The target is a HIT (histidine triad) family protein from Micrococcales bacteria. The site in question combines helix faces with a short strand and its neighbouring loops, offering a mix of hydrophobic and charged side chains.

Target sequence: MNCIFCEILYGTEPHQTVWNGISTLGIVPLSPVTEGHVIFMPRKHVRDAAEDPSVTAEVMHDASTYIAHARSQGILGDANIITSIGPAATQSVFHLHVHVVPRQENDGLALPWYSGKTSKGKTP

Starting binder, an 89-residue minibinder: QARYEDINARSSEELKRIAKERYGVDLDEVKADIKSPKAKAQLKVLAKAIMKEYPSFTAADMINLLYGNGSLDVSADEAKEIVEDIKRN

Predicted complex (target, then binder):
Amino acid sequence: MNCIFCEILYGTEPHQTVWNGISTLGIVPLSPVTEGHVIFMPRKHVRDAAEDPSVTAEVMHDASTYIAHARSQGILGDANIITSIGPAATQSVFHLHVHVVPRQENDGLALPWYSGKTSKGKTP
Amino acid sequence: QARYEDINARSSEELKRIAKERYGVDLDEVKADIKSPKAKAQLKVLAKAIMKEYPSFTAADMINLLYGNGSLDVSADEAKEIVEDIKRN
Repeated sequence: MNCIFCEILYGTEPHQTVWNGISTLGIVPLSPVTEGHVIFMPRKHVRDAAEDPSVTAEVMHDASTYIAHARSQGILGDANIITSIGPAATQSVFHLHVHVVPRQENDGLALPWYSGKTSKGKTP
Repeated sequence: QARYEDINARSSEELKRIAKERYGVDLDEVKADIKSPKAKAQLKVLAKAIMKEYPSFTAADMINLLYGNGSLDVSADEAKEIVEDIKRN
């Protein structure tokens, strides 16, 4: 059974790459939800953020390094870092991946604690 | 494209940190002496160690990361030769 992210890591036609590190790969997804949406994944196949915390830490380190640099260059402003664990959280590919989702005021993207009928910015 | 190239330079800085911290290799010294057989041998040992831990990381990736943090003082033919040497046992 093939993992699509393992195929990207080993494949001959990767997606657009924004980070090609020793232990991680950062790509532009085929259907970005906002301009600048990227996905970071470990080269090691782990199912999700809980399977191997040291692998997760490496992914977060590299994603954070990318974000810090992109912000310093004025390319990236506000963003969410999102990773899902399990199908109830909408995980559909069982290889750890971390979304970096650029945000702008009034961009229409929801969060778990923000819905259409409550005040913006109410955070748990 | 400029956005990708700038970010690639940052991943090359992480290569330098990891080479030193995990593998005991000073990449600045290796790059400064890259035409020598000794520096090429050190690079091969480093690349092999990384590829053993991360099999999807390739010899070409190693060279691309070295270029991403500034120029590497080798010709295109020399770079290809280094890649092929890393692939050999």

Every structure and outcome here was computed, not measured. Edits were always made to the binder, and each variant was compared with the parent sequence, meaning the best design up to that point.

At the start, the binder's opening loop and first helix lay along target Trp19, Ile22 and His69. The loop after its third helix met target Tyr10 and Arg43, and its fourth helix reached target Asn20.

## Variant 1: positions 6, 10 and 61

The edits were aspartate 6 to phenylalanine, arginine 10 to lysine and aspartate 61 to glutamate. The takeaway: predicted binding deteriorated sharply. Arg10 had hydrogen-bonded to target His69 and Asp61 to target Asn20, while Asp6 only grazed the surface. Both swaps at the bonding positions kept the charge but changed the reach. The variant could not be placed reliably, and no single edit can be blamed.

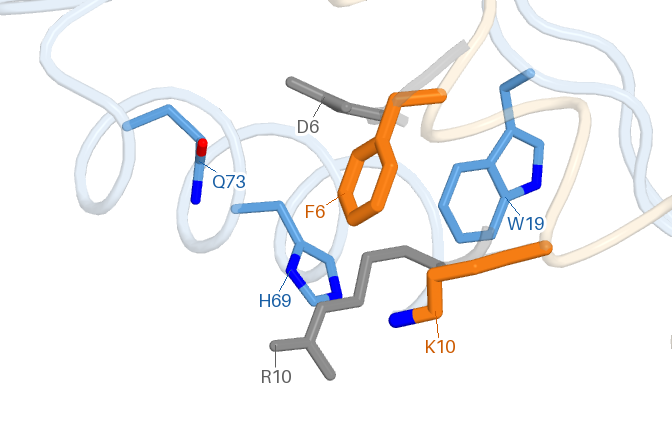
Aspartate 6 to phenylalanine and arginine 10 to lysine near target Trp19, His69 and Gln73, with old side chains gray, new ones orange and target residues blue. These views use one predicted model apiece and draw its polar contacts as dashes; only those that persist from model to model count as bonds in the text.

## Variant 2: position 61

With aspartate 61 to glutamine alone, modelled binding was much weaker than the parent sequence's. No dependable arrangement emerged. Glutamine can form hydrogen bonds, but it is longer and neutral, so the link to target Asn20 may need aspartate's length, its charge or both.

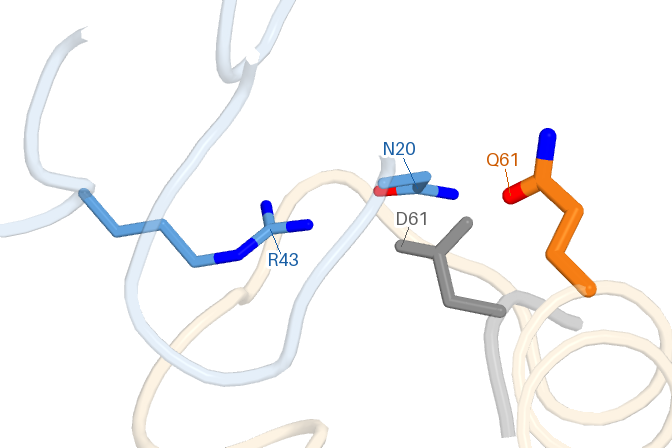
Aspartate 61 to glutamine, overlaid on the parent's pose, with target Asn20 and Arg43.

## Variant 3: positions 3, 5 and 14

This variant combined arginine 3 to serine, glutamate 5 to leucine and glutamate 14 to glutamine. Predicted engagement of the target intensified, and the binder shifted position.

Ser3 traded arginine's contact with target Ile75 for a hydrogen bond to target Glu35. Where Glu5 had lacked a steady partner, Leu5 nestled against target Tyr66, His69, Ala70, Gln73 and Ile75, with a backbone hydrogen bond to Tyr66. Glu14 had touched target Trp19, close to the like-charged Asp62; neutral Gln14 hydrogen-bonded to that aspartate and to the backbone of target Ile22.

Covering a largely hydrophobic patch and removing a repulsion could both have helped. All three edits entered the parent sequence.

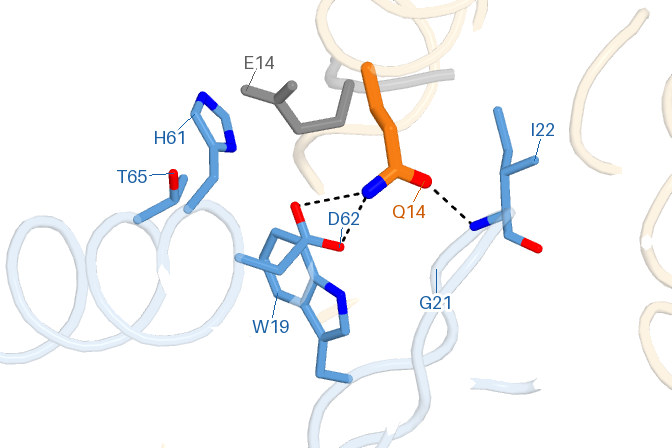
Glutamate 14 to glutamine among target Trp19, Ile22 and Asp62.

## Variant 4: positions 5, 53 and 54

For leucine 5 to glutamate, glutamate 53 to serine and tyrosine 54 to aspartate, computed binding deteriorated severely. The model found no trustworthy placement. Leu5's hydrophobic side chain, Glu53's salt bridge to target Lys44 and Tyr54's ring against target Ile22, Ser23, Arg43 and Lys44 were all removed at once, so any could have mattered.

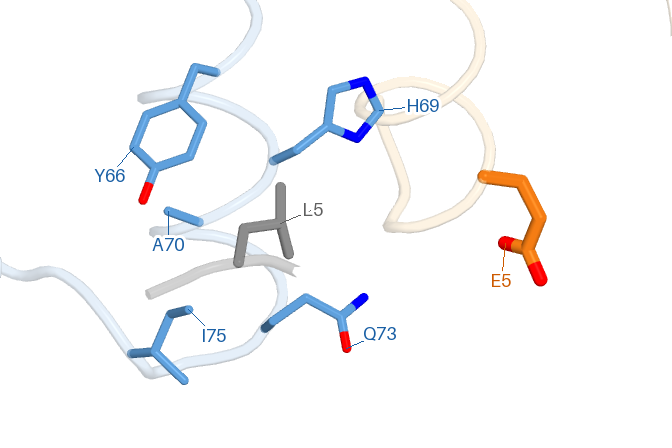
Leucine 5 to glutamate, overlaid on the parent's pose, with target Tyr66, His69 and Ile75.

## Variant 5: position 56

The serine 56 to proline variant was predicted to bind far more weakly than the parent sequence. Its position became uncertain. Ser56 had rested against target Leu9 and Tyr10 and hydrogen-bonded to target Arg43 through both side chain and backbone. Proline has no hydroxyl and constrains the backbone, which probably disrupted this arrangement.

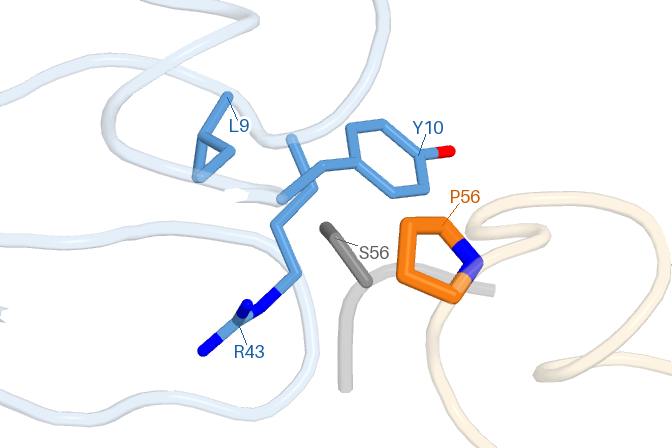
Serine 56 to proline, overlaid on the parent's pose, with target Leu9, Tyr10 and Arg43.

## Variant 6: position 56

With serine 56 to tyrosine, modelled engagement waned drastically. Again there was no reliable complex. Tyrosine keeps a hydroxyl, but at the far end of a large ring. Together with the proline result, this suggests that target Arg43 needs a small polar partner here.

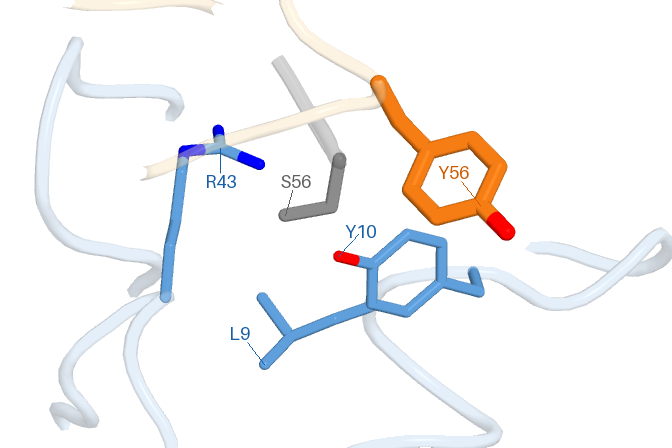
Serine 56 to tyrosine, overlaid on the parent's pose, with target Leu9, Tyr10 and Arg43.

## Variant 7: position 17

The verdict on arginine 17 to serine: predicted binding deteriorated. From the first helix, Arg17 had formed salt bridges with target Glu58 and Asp62 and touched target His61. Short, neutral serine made no lasting contact, and Gln14 lost its bond to the target Ile22 backbone. A long, positive side chain seems to suit this acidic patch.

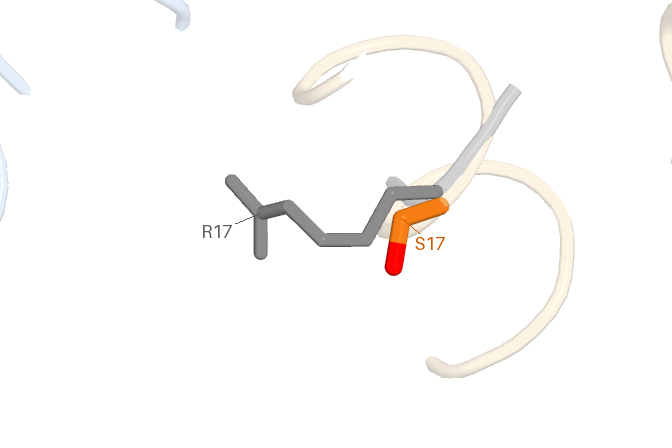
Arginine 17 to serine, with the parent overlaid on the new pose and no target residue near enough to draw.

## Variant 8: positions 3, 5 and 84

With serine 3 to arginine, leucine 5 to glutamate and glutamate 84 to isoleucine, computed binding was much weaker than the parent sequence's. The binder moved, Arg3 returned from target Glu35 to Ile75, and Glu5 kept none of leucine's contacts. Position 84 had no steady partner either way. Gln14 was still present, so it apparently could not sustain the earlier gain in this setting.

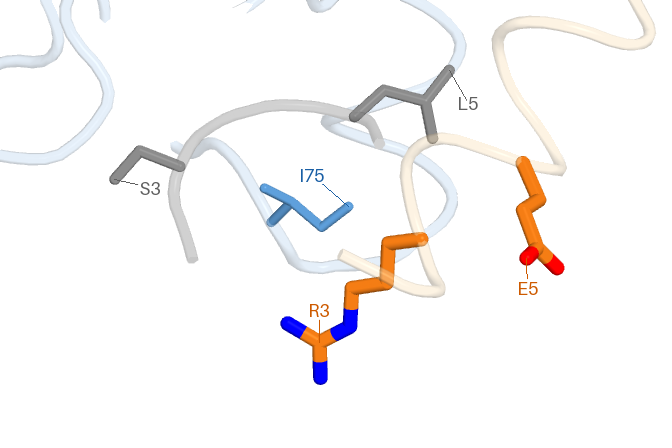
Leucine 5 to glutamate and serine 3 to arginine near target Ile75, with the parent overlaid on the new pose.

## Variant 9: positions 4, 15 and 55

Next came tyrosine 4 to histidine, leucine 15 to tryptophan and proline 55 to phenylalanine. Predicted engagement fell steeply. Tyr4 had lain against target Val18, Val28, Gly36 and Val38, Leu15 against target Ile22, and Pro55 against target Tyr10. Three nonpolar contacts were reshaped together, and with no credible placement their effects cannot be separated.

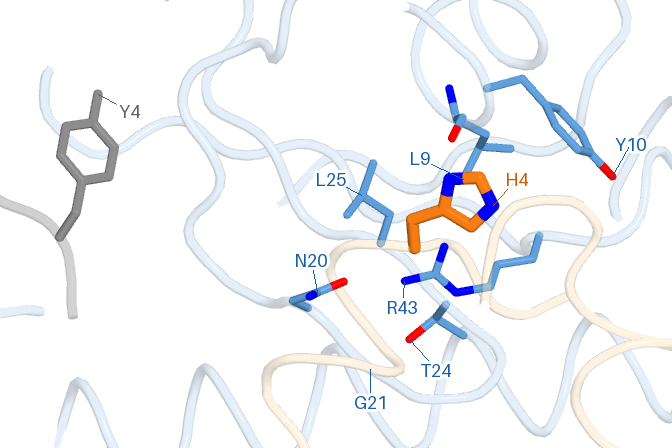
Tyrosine 4 to histidine, overlaid on the parent's pose, with target residues including Leu9, Tyr10 and Asn20.

## Variant 10: positions 10, 54 and 61

For arginine 10 to lysine, tyrosine 54 to isoleucine and aspartate 61 to phenylalanine, modelled binding deteriorated greatly. The binder found no settled position. Arg10 had touched target His69, and Tyr54's ring had spanned target Ile22 and Arg43. Phenylalanine cannot reproduce Asp61's hydrogen bond to target Asn20, which might have been damaging enough by itself.

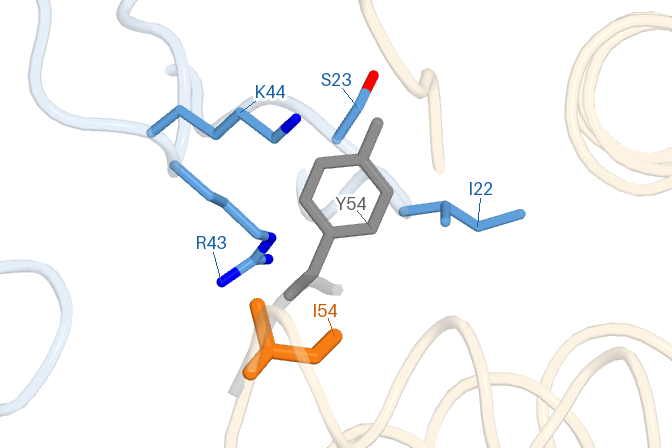
Tyrosine 54 to isoleucine, overlaid on the parent's pose, with target Ile22, Ser23, Arg43 and Lys44.

## Variant 11: position 61

The aspartate 61 to asparagine variant was expected to bind far more weakly than the parent sequence. It could not be positioned with confidence, although asparagine nearly matches aspartate's shape. That points to the carboxylate itself, perhaps as a strong hydrogen-bond acceptor for target Asn20, with positively charged target Arg43 nearby.

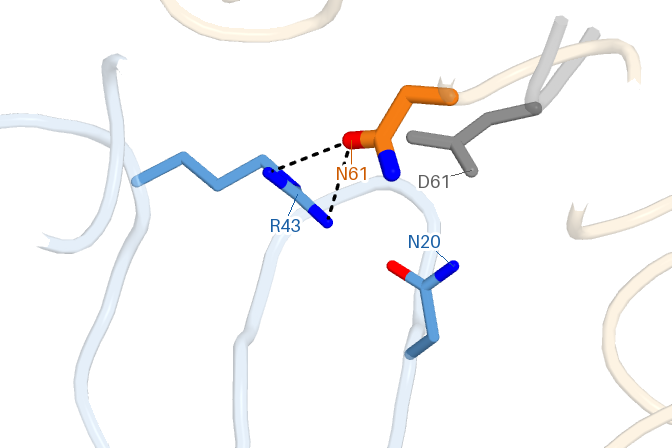
Aspartate 61 to asparagine beside target Asn20 and Arg43.

## Variant 12: positions 14, 54 and 61

Combining glutamine 14 to glutamate, tyrosine 54 to aspartate and aspartate 61 to asparagine made predicted engagement wane sharply. No reliable complex formed. The edits put an acid where Gln14 had bonded to target Asp62 and removed the ring against target Ile22. Since Asn61 alone had caused a similar drop, little can be learned about the other two.

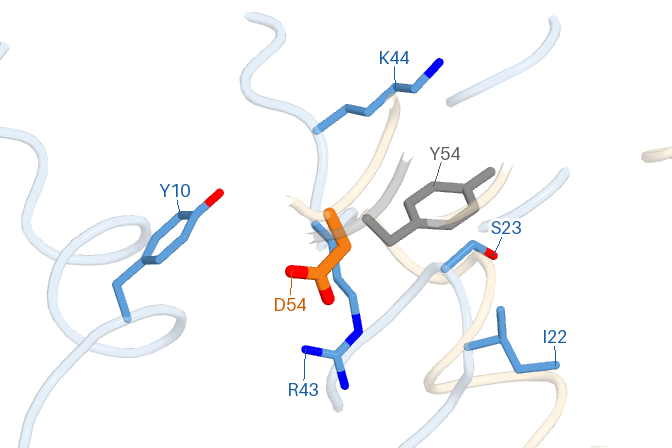
Tyrosine 54 to aspartate, overlaid on the parent's pose, with target Ile22, Arg43 and Lys44.

## Variant 13: position 54

The takeaway for tyrosine 54 to phenylalanine: computed binding held steady. The ring still met target Ile22, Ser23 and Arg43, losing only Lys44, so the hydroxyl appears dispensable. The parent sequence kept its tyrosine.

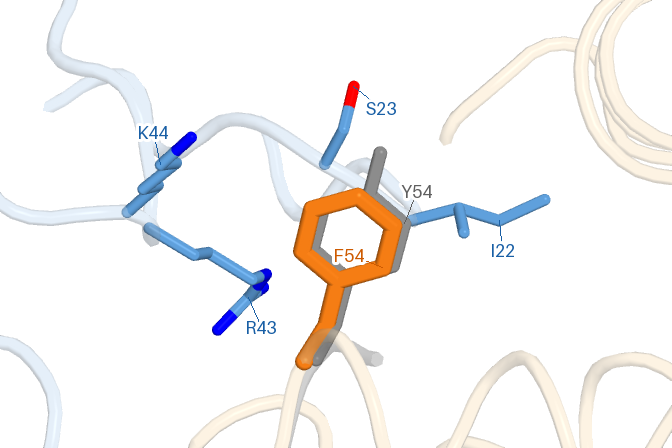
Tyrosine 54 to phenylalanine beside target Ile22, Ser23, Arg43 and Lys44.

## Variant 14: position 55

With proline 55 to isoleucine, predicted binding was much weaker than the parent sequence's. Pro55 had leaned on target Tyr10, and the variant had no dependable placement. Isoleucine is also nonpolar, so proline's particular shape probably matters, perhaps by holding its loop neighbours in position.

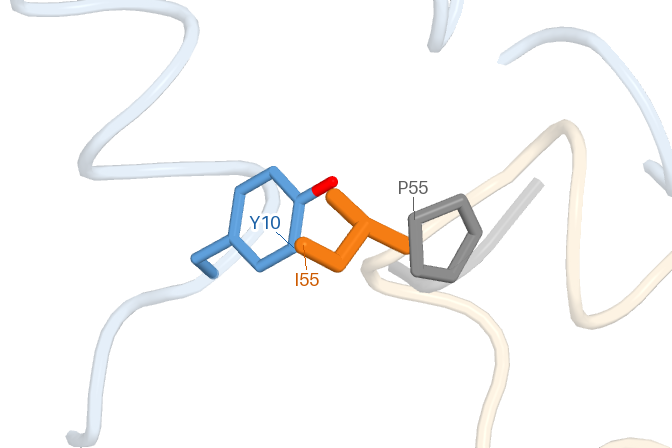
Proline 55 to isoleucine, overlaid on the parent's pose, with target Tyr10.

## Variant 15: position 11

With serine 11 to proline, modelled engagement intensified. Ser11 had no steady contact in the parent, whereas Pro11 sat against target Trp19 and Asn20. Binder Ile7 gained target Val18, while Tyr4 lost it and Ser3 let go of target Glu35. Proline often pairs well with aromatic rings and can fit a helix's first turn, which may explain the gain. Pro11 joined the parent sequence.

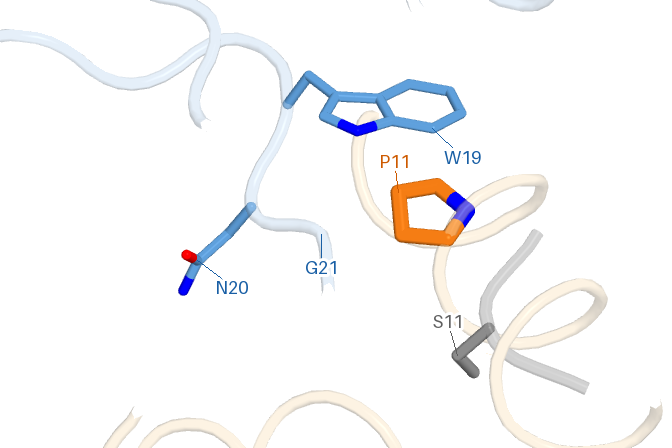
Serine 11 to proline beside target Trp19, Asn20 and Gly21.

## Variant 16: positions 53, 56 and 65

For glutamate 53 to glycine, serine 56 to proline and leucine 65 to lysine, predicted binding deteriorated severely. The placement was unreliable. The side chains that bonded to target Lys44 and Arg43 were both gone, while Leu65 had only brushed target Asn20. Pro56 had been very costly alone and may account for the result.

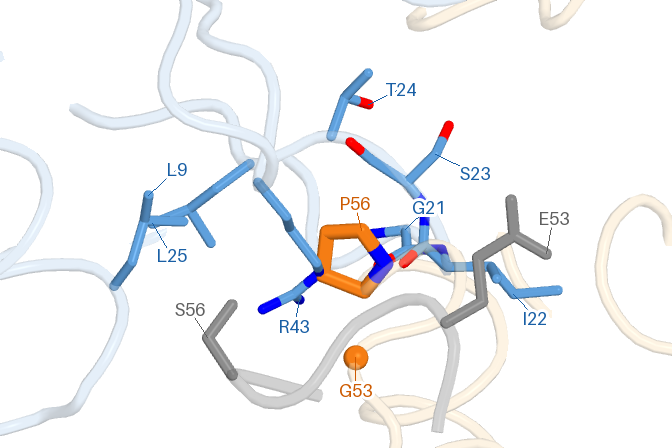
Serine 56 to proline and glutamate 53 to glycine, overlaid on the parent's pose, with target Leu9, Ile22 and Arg43.

## Variant 17: positions 6, 21 and 34

With aspartate 6 to phenylalanine, glutamate 21 to aspartate and isoleucine 34 to proline, computed binding was weaker than the parent sequence's. Asp6 had skimmed target His69; Phe6 met target Thr17 and Val18 as the binder shifted. Meanwhile Ile7 lost target Val18 and Arg10 lost target Trp19. The new contacts may have displaced better ones, though positions 21 and 34, which had no steady target contact, could have affected the fold.

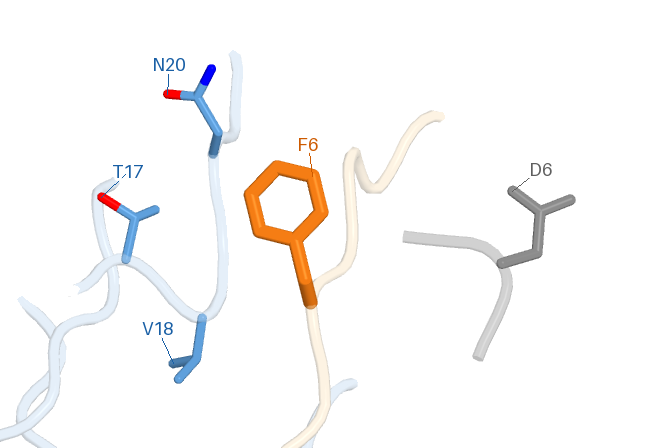
Aspartate 6 to phenylalanine near target Thr17, Val18 and Asn20, with the parent overlaid on the new pose.

## Variant 18: position 17

With arginine 17 to valine, predicted engagement waned. In this parent Arg17 only grazed target His61, and valine made no steady contact, so the local contacts explain little. Farther away, Leu5 lost target Ala70, Gln73 and Ile75. Arginine may help through longer-range attraction or by favoring the helix more than valine or serine does.

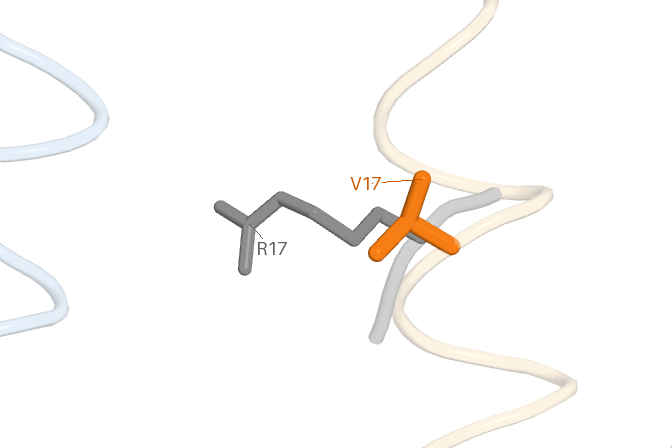
Arginine 17 to valine, with the parent overlaid on the new pose and no target residue near enough to draw.

## Variant 19: positions 6, 14 and 18

For aspartate 6 to asparagine, glutamine 14 to phenylalanine and isoleucine 18 to tyrosine, modelled binding deteriorated. The binder shifted, with position 6 still marginal. Phe14 touched target Glu58 and His61 in place of glutamine's hydrogen bond to Asp62, and Tyr18 lost isoleucine's contact with target Ile22. Either bulky ring may have fitted poorly.

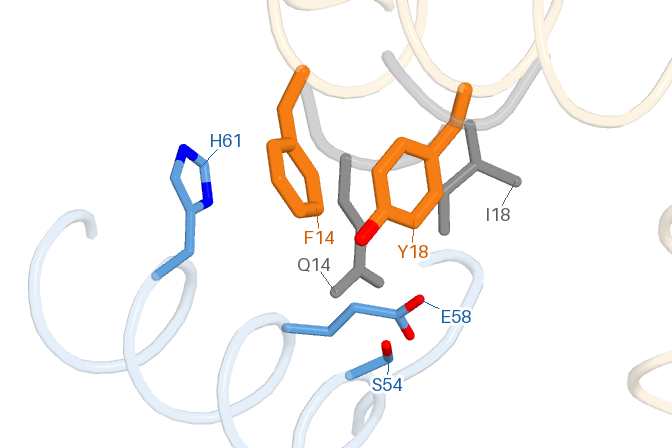
Glutamine 14 to phenylalanine and isoleucine 18 to tyrosine near target Ser54, Glu58 and His61, with the parent overlaid on the new pose.

## What this target wants

The best design was variant 15, carrying Ser3, Leu5, Pro11 and Gln14. Its interface was modelled with confidence, and its predicted binding was far better than the starting design's.

Final sequence: QASYLDINARPSEQLKRIAKERYGVDLDEVKADIKSPKAKAQLKVLAKAIMKEYPSFTAADMINLLYGNGSLDVSADEAKEIVEDIKRN

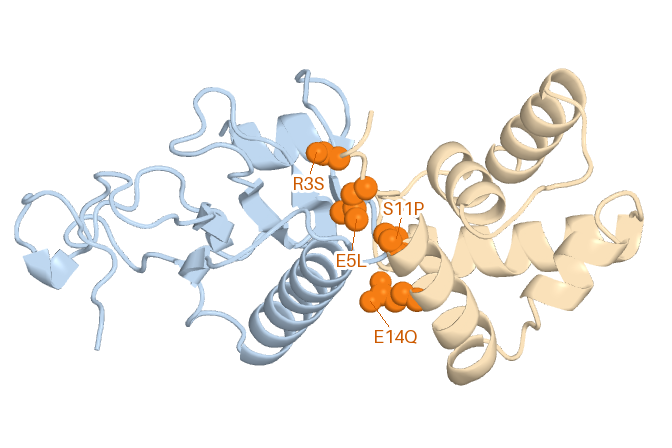
The final complex, with the target pale blue, the binder pale orange and side chains that differ from the start as orange spheres.

The predictions favor keeping binder Asp61 against target Asn20, Pro55 against target Tyr10, and small, polar Ser56 against target Arg43. Single edits at each caused large predicted losses. Beside them, position 54 accepted either tyrosine or phenylalanine, and Glu53 paired with target Lys44.

Along the first helix, the predictions favor proline at 11 against target Trp19 and arginine at 17. They also support leucine at 5 on the target patch around Tyr66 and Ile75, and neutral glutamine at 14 beside target Asp62, though neither was tested alone. Binder Leu15, Ile18, Ile50, Tyr54 and Phe57 formed a hydrophobic cluster around target Ile22.

On this computed evidence, avoid neutralizing Asp61, replacing Pro55, putting proline or a large ring at 56, or shortening Arg17. With less certainty, avoid acids at 5 and 14 and extra bulk along the first helix.